The target is a rhodanese domain-containing protein from bacteria.

Target sequence: MSHTPARPPAEGYAGDVSPEQAWAWVQAGEAVLIDVRSDAEREWVGYVPGAIGLAWKQWPGMTLNPAFDTGLQAAASAAPDKKLVLLCRSGVRSIAAARRATELGLSAYNILEGFEGDADAQGHRGRLGGWRYRGLPWKQY

Starting binder sequence: PAEELRRRFRRWFRRLLRSRQSRLSRRFVRFFRRNGRAAPRRFRREDWDEFEARFRAEGGETEDDQDELRLLREFMRYYLQLQRAA

Modelled complex:
């Protein structure tokens, strides 16, 4: 059974966008891509070149990043006319981060499906959706 | 290459040992200390497999637990690469 695209309504943040729409905005100079995965994920799993890394939670512990607010405000200030688009593993953590942006007086979109996408019935990510599955640019160290 | 990998490993190893907020970190510190003084230099693959198996058997099923275990596997990969390069 494929992962259903149905999602809850966007509440408390700017909205949801597909990976393709987010990338289109970035390519047009209309958005700043912010990867809110842990820095371990960016280092060990892969990353999007040009994205700002700003973890919502950090490994080990998966505890909230105390520098998140300041980092987000800095990113917004550096690009005041651009949308903020937030990328996580599967599109779940980035909702929390986008809601935090609203609490800070900022506007941020959640990128559906995230970098790796949801796991399939065999526990493999990248087969149902995600930045990588969609063929968008990414690299590994 | 090998020096860069060693530097990255030491940074992550230090972070893992200093973290007290997760079952992974607390169990890793306990497991690590059972092998003697502060920093055993040569955990074998079997030692890591045993640690992972125990953590999996005792761990919960939350997304945070899954993320912890997944990233532990990537950390072990770095460590085993260092042993082969040495």
């Amino acid at each position: 059974m494929s992962h259903t695209p149905a999602r809850p309504p966007a509440e408390g943040y700017a909205g949801d966008v597909s990976p393709e729409q987010a990338w289109a905005w970035v390519q047009a100079g209309e958005a700043v891509l912010i990867d809110v995965r842990s820095d371990a994920e960016r280092e060990w799993v892969g990353y999007v070149p040009g994205a700002i890394g700003l973890a919502w939670k950090q490994w080990p512990g998966m505890t909230l990043n105390p520098a998140f607010d300041t980092g987000l405000q800095a990113a917004a200030s550096a690009a005041p006319d651009k949308k903020l688009v937030l990328l996580c593993r599967s599109g779940v953590r980035s909702i929390a981060a986008a809601r935090r942006a609203t609490e800070l007086g900022l506007s941020a979109y959640n990128i559906l499906e995230g970098f790796e996408g949801d796991a399939d019935a065999q526990g493999h990510r990248g087969r149902l959706g995600g930045w990588r599955y969609r063929g968008l640019p990414w690299k590994q160290y | 290459p090998a020096e860069e990998l060693r530097r990255r490993f030491r940074r992550w190893f230090r972070r893992l040992l200093r973290s007290r907020q997760s079952r992974l970190s607390r169990r890793f510190v306990r497991f690590f200390r059972r092998n003697g003084r502060a920093a055993p230099r040569r955990f074998r693959r079997e030692d890591w497999d045993e640690f992972e198996a125990r953590f999996r058997a005792e761990g919960g099923e939350t997304e945070d637990d899954q993320d912890e275990l997944r990233l532990l596997r990537e950390f072990m990969r770095y460590y085993l690469q260092l042993q082969r390069a040495a």

The structures and the effects on binding described here are all computed: presumably sensible estimates, but not measurements.

In the first round, the mutation Ser19→Gly/Glu68→Gln/Leu71→Val is made in the starting design. Binder Ser19, in a loop, hydrogen-bonds to the backbone of target Pro60. Glu68, on helix 4, sits over target Trp59, Pro60, Gly61 and Met62 and hydrogen-bonds with Trp59 and Gly61. Leu71, one turn further along, rests on target Ala40, Glu41, Trp44 and Trp59. What happens to binding?

Result: The triple mutant is predicted to impair binding severely, so the starting design stays the parent. No dependable arrangement of the new side chains emerges. Glycine has no side chain with which to keep the Ser19 hydrogen bond, which may contribute, but three changes made together cannot be told apart.

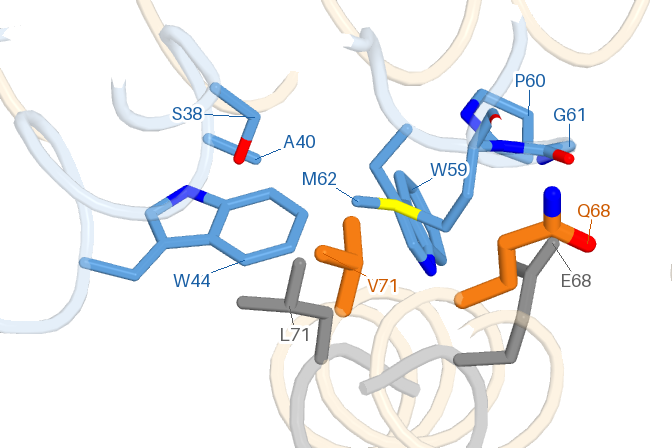
Binder Glu68→Gln and Leu71→Val, modelled onto the earlier pose near target Ala40, Trp44, Trp59 and Met62, with old side chains gray, new ones orange and target residues blue. Throughout, dashed lines are the polar contacts of just the one model drawn; a bond that most other predictions lack is treated as absent in the text.

The next round tries Trp12→Thr/Gln66→Asp/Asp67→Ile. Trp12, on helix 1, covers target Asp39, Ala40, Glu43, Trp44 and Trp59 and hydrogen-bonds to Glu43. On helix 4, Gln66 touches nothing steadily, while Asp67 pairs with target Arg89 and touches Met62 but lies close to the like-charged Glu41. Does the exchange pay?

Result: Predicted affinity is much higher, and this design becomes the parent. Asp66 now forms salt bridges with target Arg89 and Arg125, Ile67 lies against Met62, Arg89 and Arg93, and Thr12 keeps a smaller contact with Trp44 and Trp59. Glu68 loses its bonds to Trp59. A likely reason is that the negative charge now sits between two arginines while a greasy side chain meets Met62, though the share owed to Thr12 is unknown.

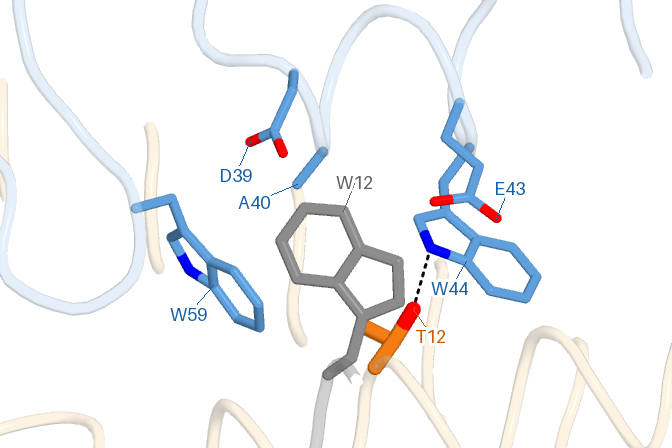
Binder Trp12→Thr beside target Asp39, Ala40, Glu43, Trp44 and Trp59.

Now Glu68→Gln is tested alone. In the parent, Glu68 touches target Trp59, Gly61 and Met62 and hydrogen-bonds to the backbone of Gly61. How much does its negative charge matter?

Result: Predicted affinity is essentially unchanged, and the parent stays. Gln68 keeps every one of those contacts. Glutamine is nearly the same size and still polar, so the charge itself is probably not essential here.

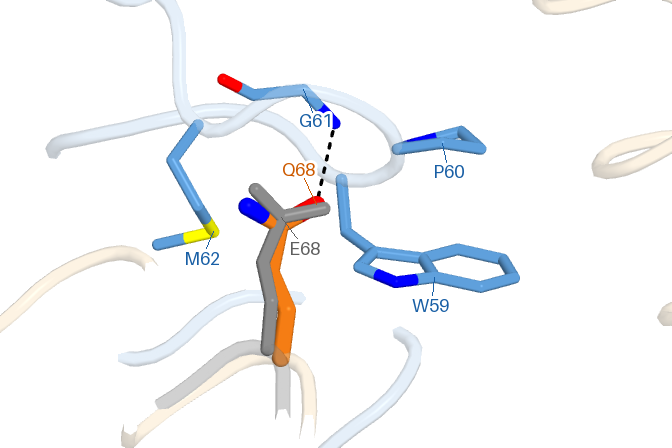
Binder Glu68→Gln beside target Trp59, Pro60, Gly61 and Met62.

What if Trp12 returns along with two other changes, as Thr12→Trp/Arg15→Ala/Tyr78→Arg? Thr12 touches target Trp44 and Trp59. Arg15, also on helix 1, forms a salt bridge with target Asp39 and hydrogen-bonds to the backbone of Trp59. Tyr78, late on helix 4, lies against Trp44.

Result: By the score, the variant is neither superior nor inferior in any meaningful way, so the parent is kept. Trp12 regains its broad contact, Ala15 touches only target Pro60, and Arg78 stays on Trp44 and bonds to its backbone. Binder Leu5 and Arg8 lose contacts with Trp44. Gains and losses may simply cancel, which leaves the worth of each mutation open.

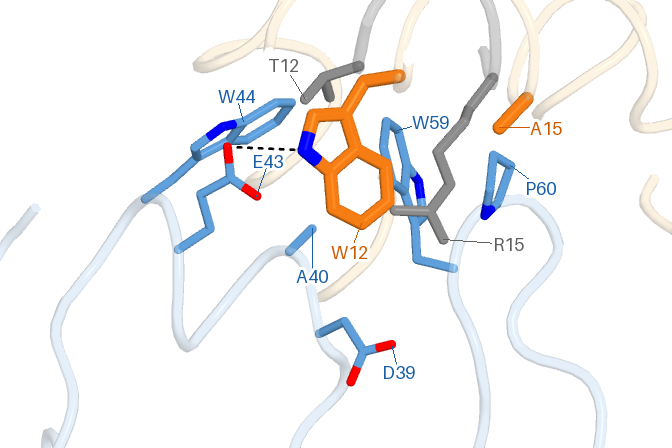
Binder Thr12→Trp and Arg15→Ala near target Asp39, Glu43, Trp44, Trp59 and Pro60.

Arg8→Lys keeps a positive charge on helix 1. Arg8 forms a salt bridge with target Glu43, hydrogen-bonds to that residue's backbone and lies against Trp44. Is one positive side chain as good as the other?

Result: It is far inferior by the score, and the parent stands. Lys8 keeps the backbone hydrogen bond and the contact with Trp44, but the salt bridge with Glu43 is gone. Arginine's broader charged group may hold Glu43 better than lysine does, although so small a change in contacts explains the large drop only partly.

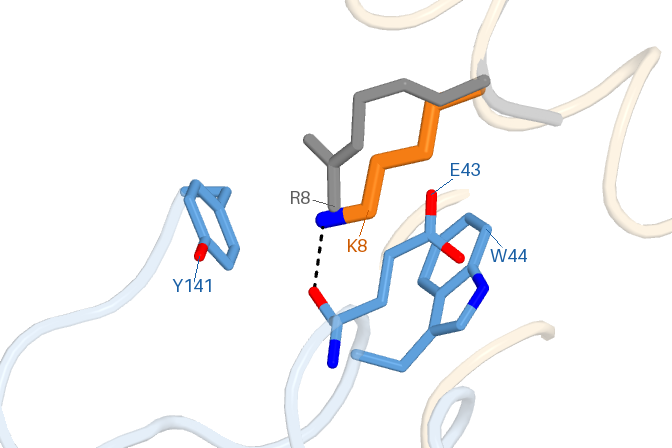
Binder Arg8→Lys beside target Glu43, Trp44 and Tyr141.

Next comes Leu71→His. On helix 4, Leu71 rests on target Ala40, Glu41 and Trp59. Can a polar ring take its place?

Result: The mutation is predicted to impair binding badly, and the parent is unchanged. Histidine finds no reliable placement. It is more polar than leucine, which probably suits this largely greasy spot poorly.

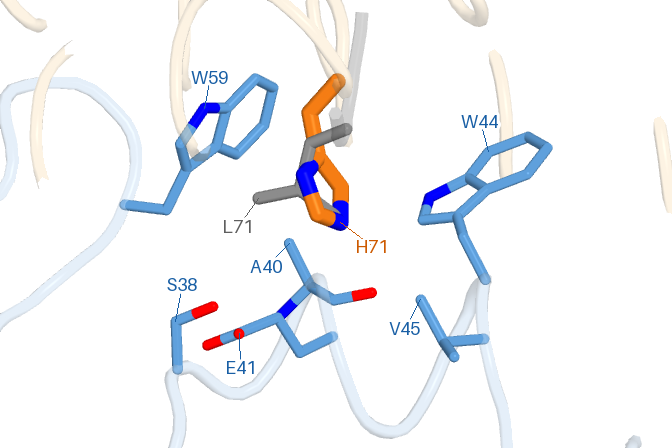
Binder Leu71→His near target Ala40, Glu41, Trp44, Val45 and Trp59.

The following round combines Leu16→Asn/Glu63→Ala/Leu72→Met. Leu16, on helix 1, lies on target Trp59 and Pro60. Glu63, at the start of helix 4, pairs with target Arg89, and Leu72 only grazes Trp59. Will the interface tolerate all three?

Result: Predicted affinity is far lower, so the parent remains. The model offers no trustworthy contacts for the new residues. Asparagine gives up greasy surface and alanine cannot pair with Arg89; either could hurt, but the round does not separate them.

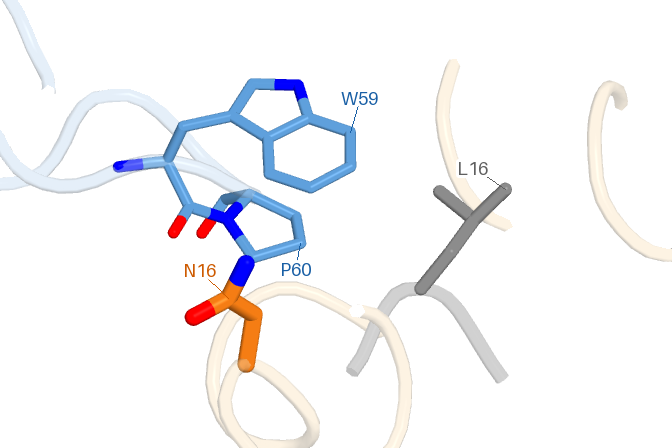
Binder Leu16→Asn, modelled onto the earlier pose beside target Trp59 and Pro60.

Arg15→Tyr/Asp66→His/Leu72→Phe alters two charged positions and one greasy one. Arg15 pairs with target Asp39 and bonds to the backbone of Trp59, Asp66 pairs with target Arg89 and Arg125, and Leu72 makes slight contact with Trp59. Could larger rings compensate for the lost charges?

Result: Not according to the prediction, which puts this variant far below the parent; the parent is retained. None of the three rings settles convincingly. Losing the negative charge that faces two arginines is a plausible cause, but the mutations were made together and blame cannot be assigned.

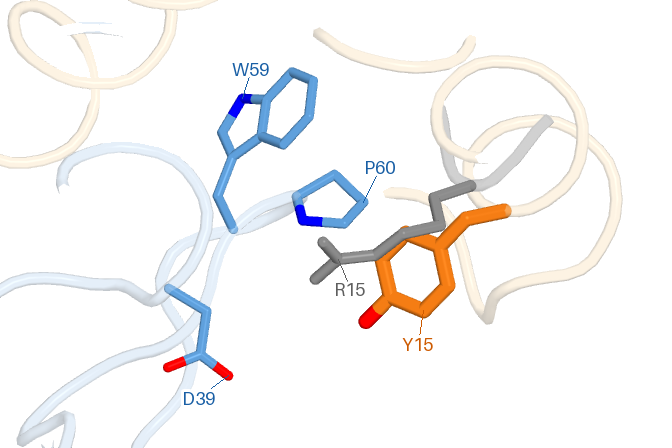
Binder Arg15→Tyr beside target Asp39, Trp59 and Pro60.

In Phe9→Leu/Leu71→Met/Tyr78→Arg, Phe9 on helix 1 has only a light contact with target Trp44. Leu71 covers target Ala40, Glu41 and Trp59, and Tyr78 lies on Trp44. Where does this combination land?

Result: It lands level with the parent in predicted affinity, and the parent carries on. Leu9 touches Trp44, Met71 keeps the old contacts and adds Val45, and Arg78 has no steady partner. Arg15 loses its bonds to Asp39 and Trp59, while Glu68 regains a backbone hydrogen bond to Trp59. Methionine is greasy like leucine, which may be why position 71 accepts it.

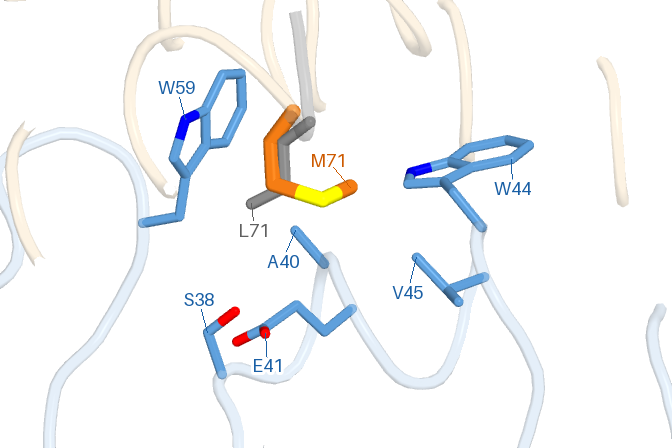
Binder Leu71→Met near target Ala40, Glu41, Trp44, Val45 and Trp59.

Thr12→Arg/Glu63→Arg/Ile67→Asp changes charge at three places. Thr12 touches target Trp44 and Trp59, Glu63 pairs with target Arg89, and Ile67 lies on Met62, Arg89 and Arg93. How does the target respond?

Result: The variant is predicted to impair binding strongly, and the parent keeps its place. No confident contacts replace the old ones. Arg63 would bring positive charge towards the positive Arg89, a likely source of repulsion, though the other two mutations may matter as much.

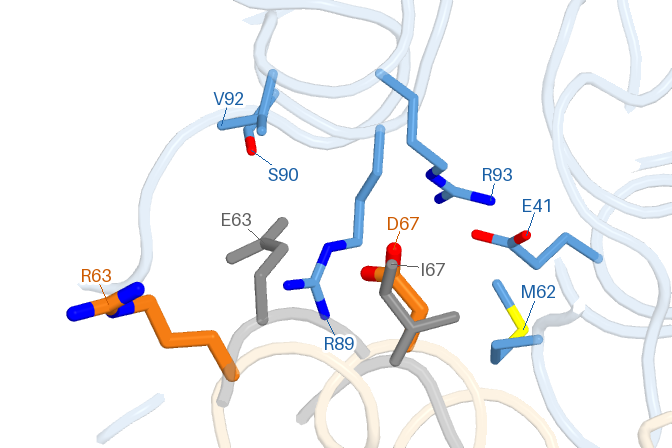
Binder Ile67→Asp and Glu63→Arg, modelled onto the earlier pose near target Glu41, Met62, Arg89 and Arg93.

Ile67→Trp keeps position 67 greasy but makes it much larger. Ile67 sits against target Met62, Arg89 and Arg93. Does more surface mean a better fit?

Result: Predicted affinity falls a long way, and the parent is not replaced. The tryptophan has no dependable position. Since both residues are greasy, size is the likelier problem.

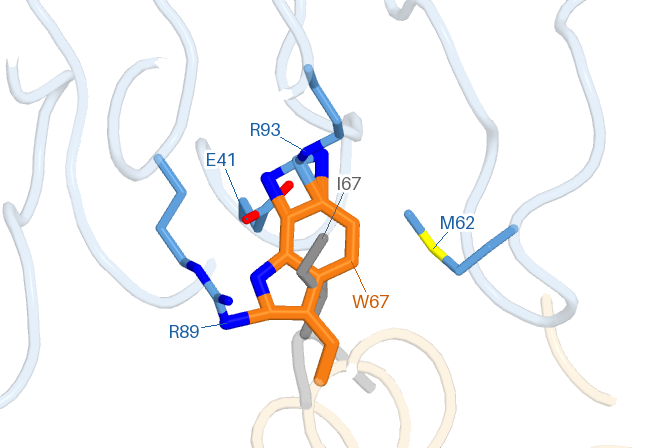
Binder Ile67→Trp beside target Glu41, Met62, Arg89 and Arg93.

Ser19→Asn/Glu68→Ala/Leu71→Tyr is next. Ser19 touches target Pro60; Glu68 contacts Trp59, Gly61 and Met62 and bonds to the backbone of Gly61; Leu71 covers Ala40, Glu41 and Trp59. What do these replacements do?

Result: This design is far inferior by the score, leaving the parent in place. Its new side chains have no clear contacts. Alanine cannot make the hydrogen bond to Gly61, and tyrosine is bulkier than leucine, so either may contribute, but neither is isolated.

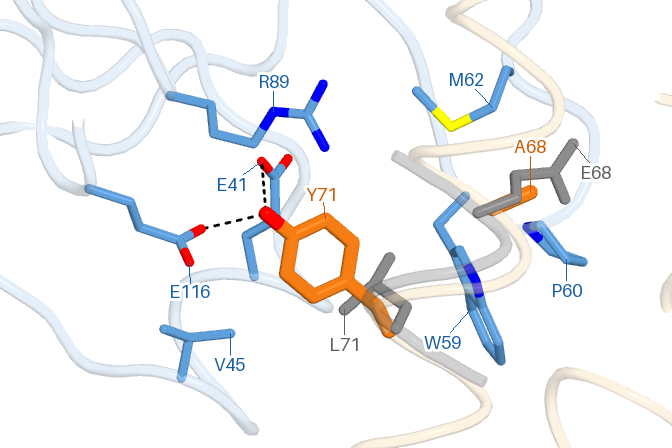
Binder Leu71→Tyr and Glu68→Ala near target Glu41, Val45, Trp59, Met62 and Arg89.

Glu68→Arg reverses the charge at a position that contacts target Trp59, Gly61 and Met62 and bonds to the Gly61 backbone. Is a long positive side chain acceptable?

Result: Binding is predicted to be greatly impaired, and the parent holds. Arg68 does not settle into a credible position. Neutral glutamine was tolerated here, so the trouble probably comes from the added positive charge or length, not merely from losing the negative charge.

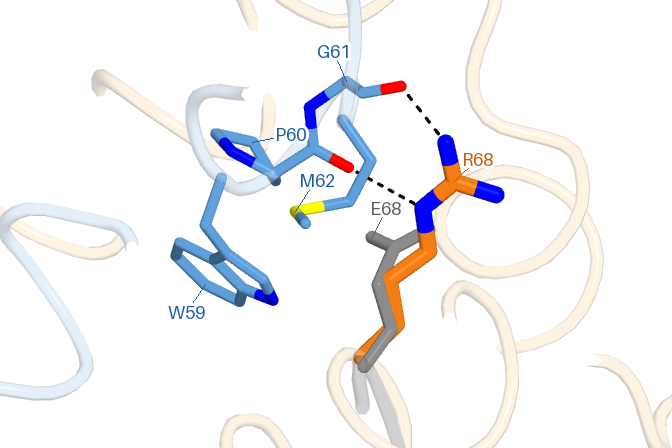
Binder Glu68→Arg beside target Trp59, Pro60, Gly61 and Met62.

Leu71→Val trims the greasy side chain that rests on target Ala40, Glu41 and Trp59. Does a smaller residue leave a gap or fit better?

Result: The mutation is predicted to improve binding, a clear gain, and the valine design becomes the parent. Val71 keeps the three contacts and adds Trp44, while neighboring Arg70 now touches target Val45. A compact greasy side chain may let the helix sit more snugly here.

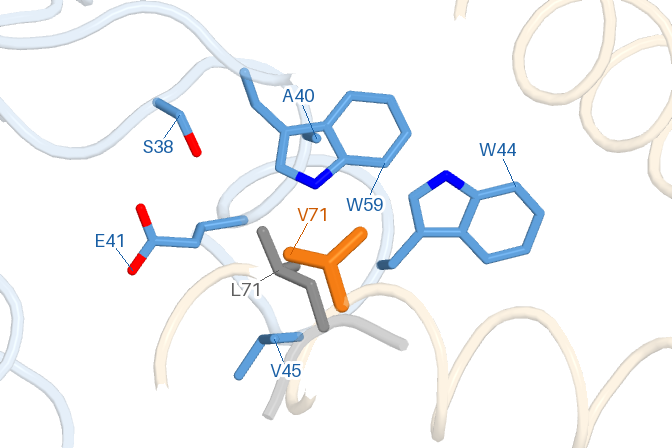
Binder Leu71→Val near target Ala40, Glu41, Trp44, Val45 and Trp59.

Arg15→Ile/Ser22→Trp/Phe75→Tyr starts from the valine parent. Arg15 pairs with target Asp39 and bonds to the backbone of Trp59, Ser22 in the loop barely meets Gly61, and Phe75 on helix 4 lies on Trp44. Which way does the balance tip?

Result: Predicted affinity is lower, though not drastically, and the parent stays. Ile15 touches only Pro60, Trp22 finds no steady contact, and Tyr75 remains on Trp44. Ser19 also loses Pro60. The missing charge pair with Asp39 may be part of the cost, but the mutations are not separated.

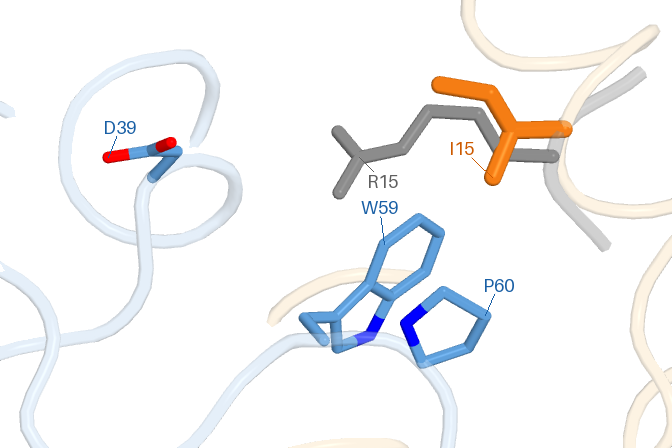
Binder Arg15→Ile beside target Asp39, Trp59 and Pro60.

Ser22→His places a larger, polar ring at the loop position near target Gly61, where serine makes only slight contact. Is there room to gain?

Result: The variant is far inferior by the score, and the parent is unaltered. Yet His22 does lie against Gly61, and Arg8 gains contact with target Tyr141. The contacts do not explain the drop.

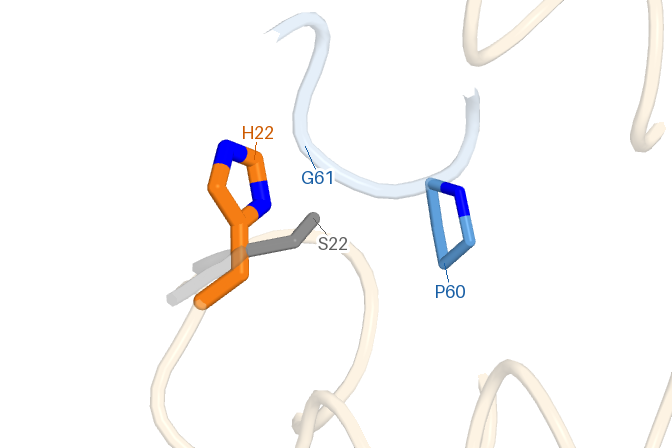
Binder Ser22→His beside target Pro60 and Gly61.

Asn35→Gln lies on helix 2, away from the interface; Asn35 has no steady contact with the target. Can such a mutation matter?

Result: Predicted affinity is higher by a clear margin, and the glutamine design becomes the parent. Gln35 does not touch the target either, so the contacts offer no reason. An effect within the binder itself is possible but not shown.

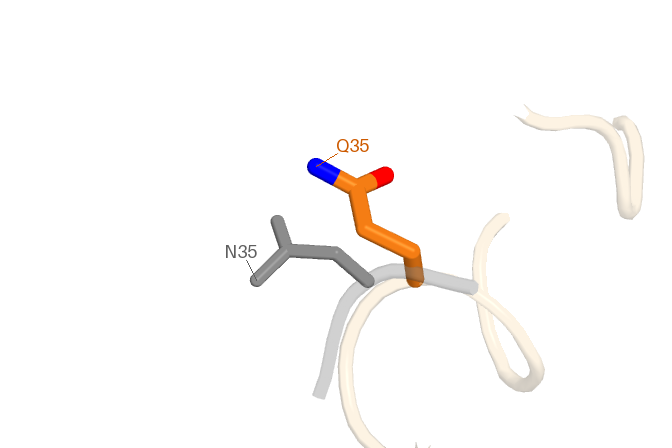
Binder Asn35→Gln, with no target residue close enough to be drawn.

Glu68→Tyr puts an aromatic ring where Glu68 touches target Trp59, Pro60, Gly61 and Met62 and bonds to the backbone of Gly61. Do the neighboring aromatic and greasy residues welcome it?

Result: It is predicted to impair binding severely, so the parent is kept. Tyr68 has no reliable placement. Its bulk is a likely obstacle, given that glutamine, close to glutamate in size, was accepted.

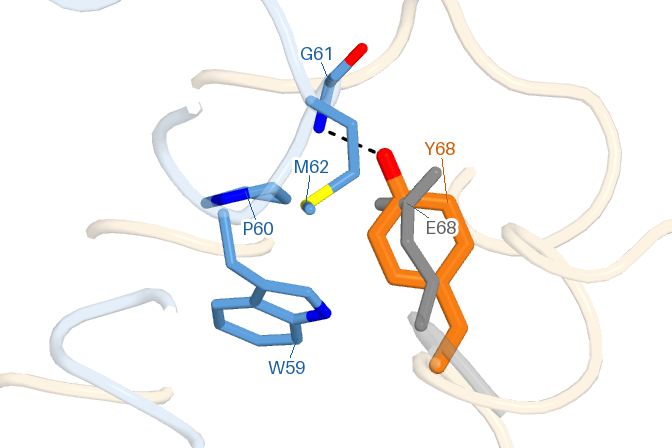
Binder Glu68→Tyr beside target Trp59, Pro60, Gly61 and Met62.

The best design overall is therefore the Asn35→Gln parent, which also carries Trp12→Thr, Gln66→Asp, Asp67→Ile and Leu71→Val. Its predicted affinity is far higher than that of the starting design.

Final binder sequence: PAEELRRRFRRTFRRLLRSRQSRLSRRFVRFFRRQGRAAPRRFRREDWDEFEARFRAEGGETEDDDIELRVLREFMRYYLQLQRAA

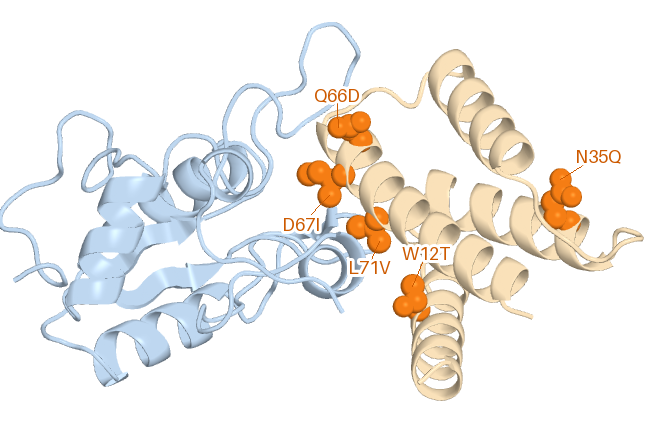
The whole final complex, with the target pale blue, the binder pale orange and the side chains that differ from the start shown as orange spheres.

What does this target want from a binder? The predictions favor two helices, 1 and 4, gathered around target Trp44 and Trp59. Position 71 calls for a modest greasy side chain: valine scores best, leucine works and methionine is tolerated in combination, whereas histidine fails. Position 67 favors isoleucine against Met62; tryptophan is too much, and aspartate fares badly in company with other changes. Position 68 suits glutamate or glutamine, not arginine or tyrosine.

Charge should complement the target. Arg8 facing Glu43 is not replaceable by lysine, and acids at 63 and 66 suit the arginines at 89 and 125, although their replacements were tested only in combinations. Arg15 pairs with Asp39, but its importance is unsettled, since one combination without it held level. Position 12 is similarly open: threonine and tryptophan both appear in designs of similar predicted affinity. Near Gly61, histidine at 22 is best avoided, and the gain from Gln35 is a reminder that contacts do not account for everything.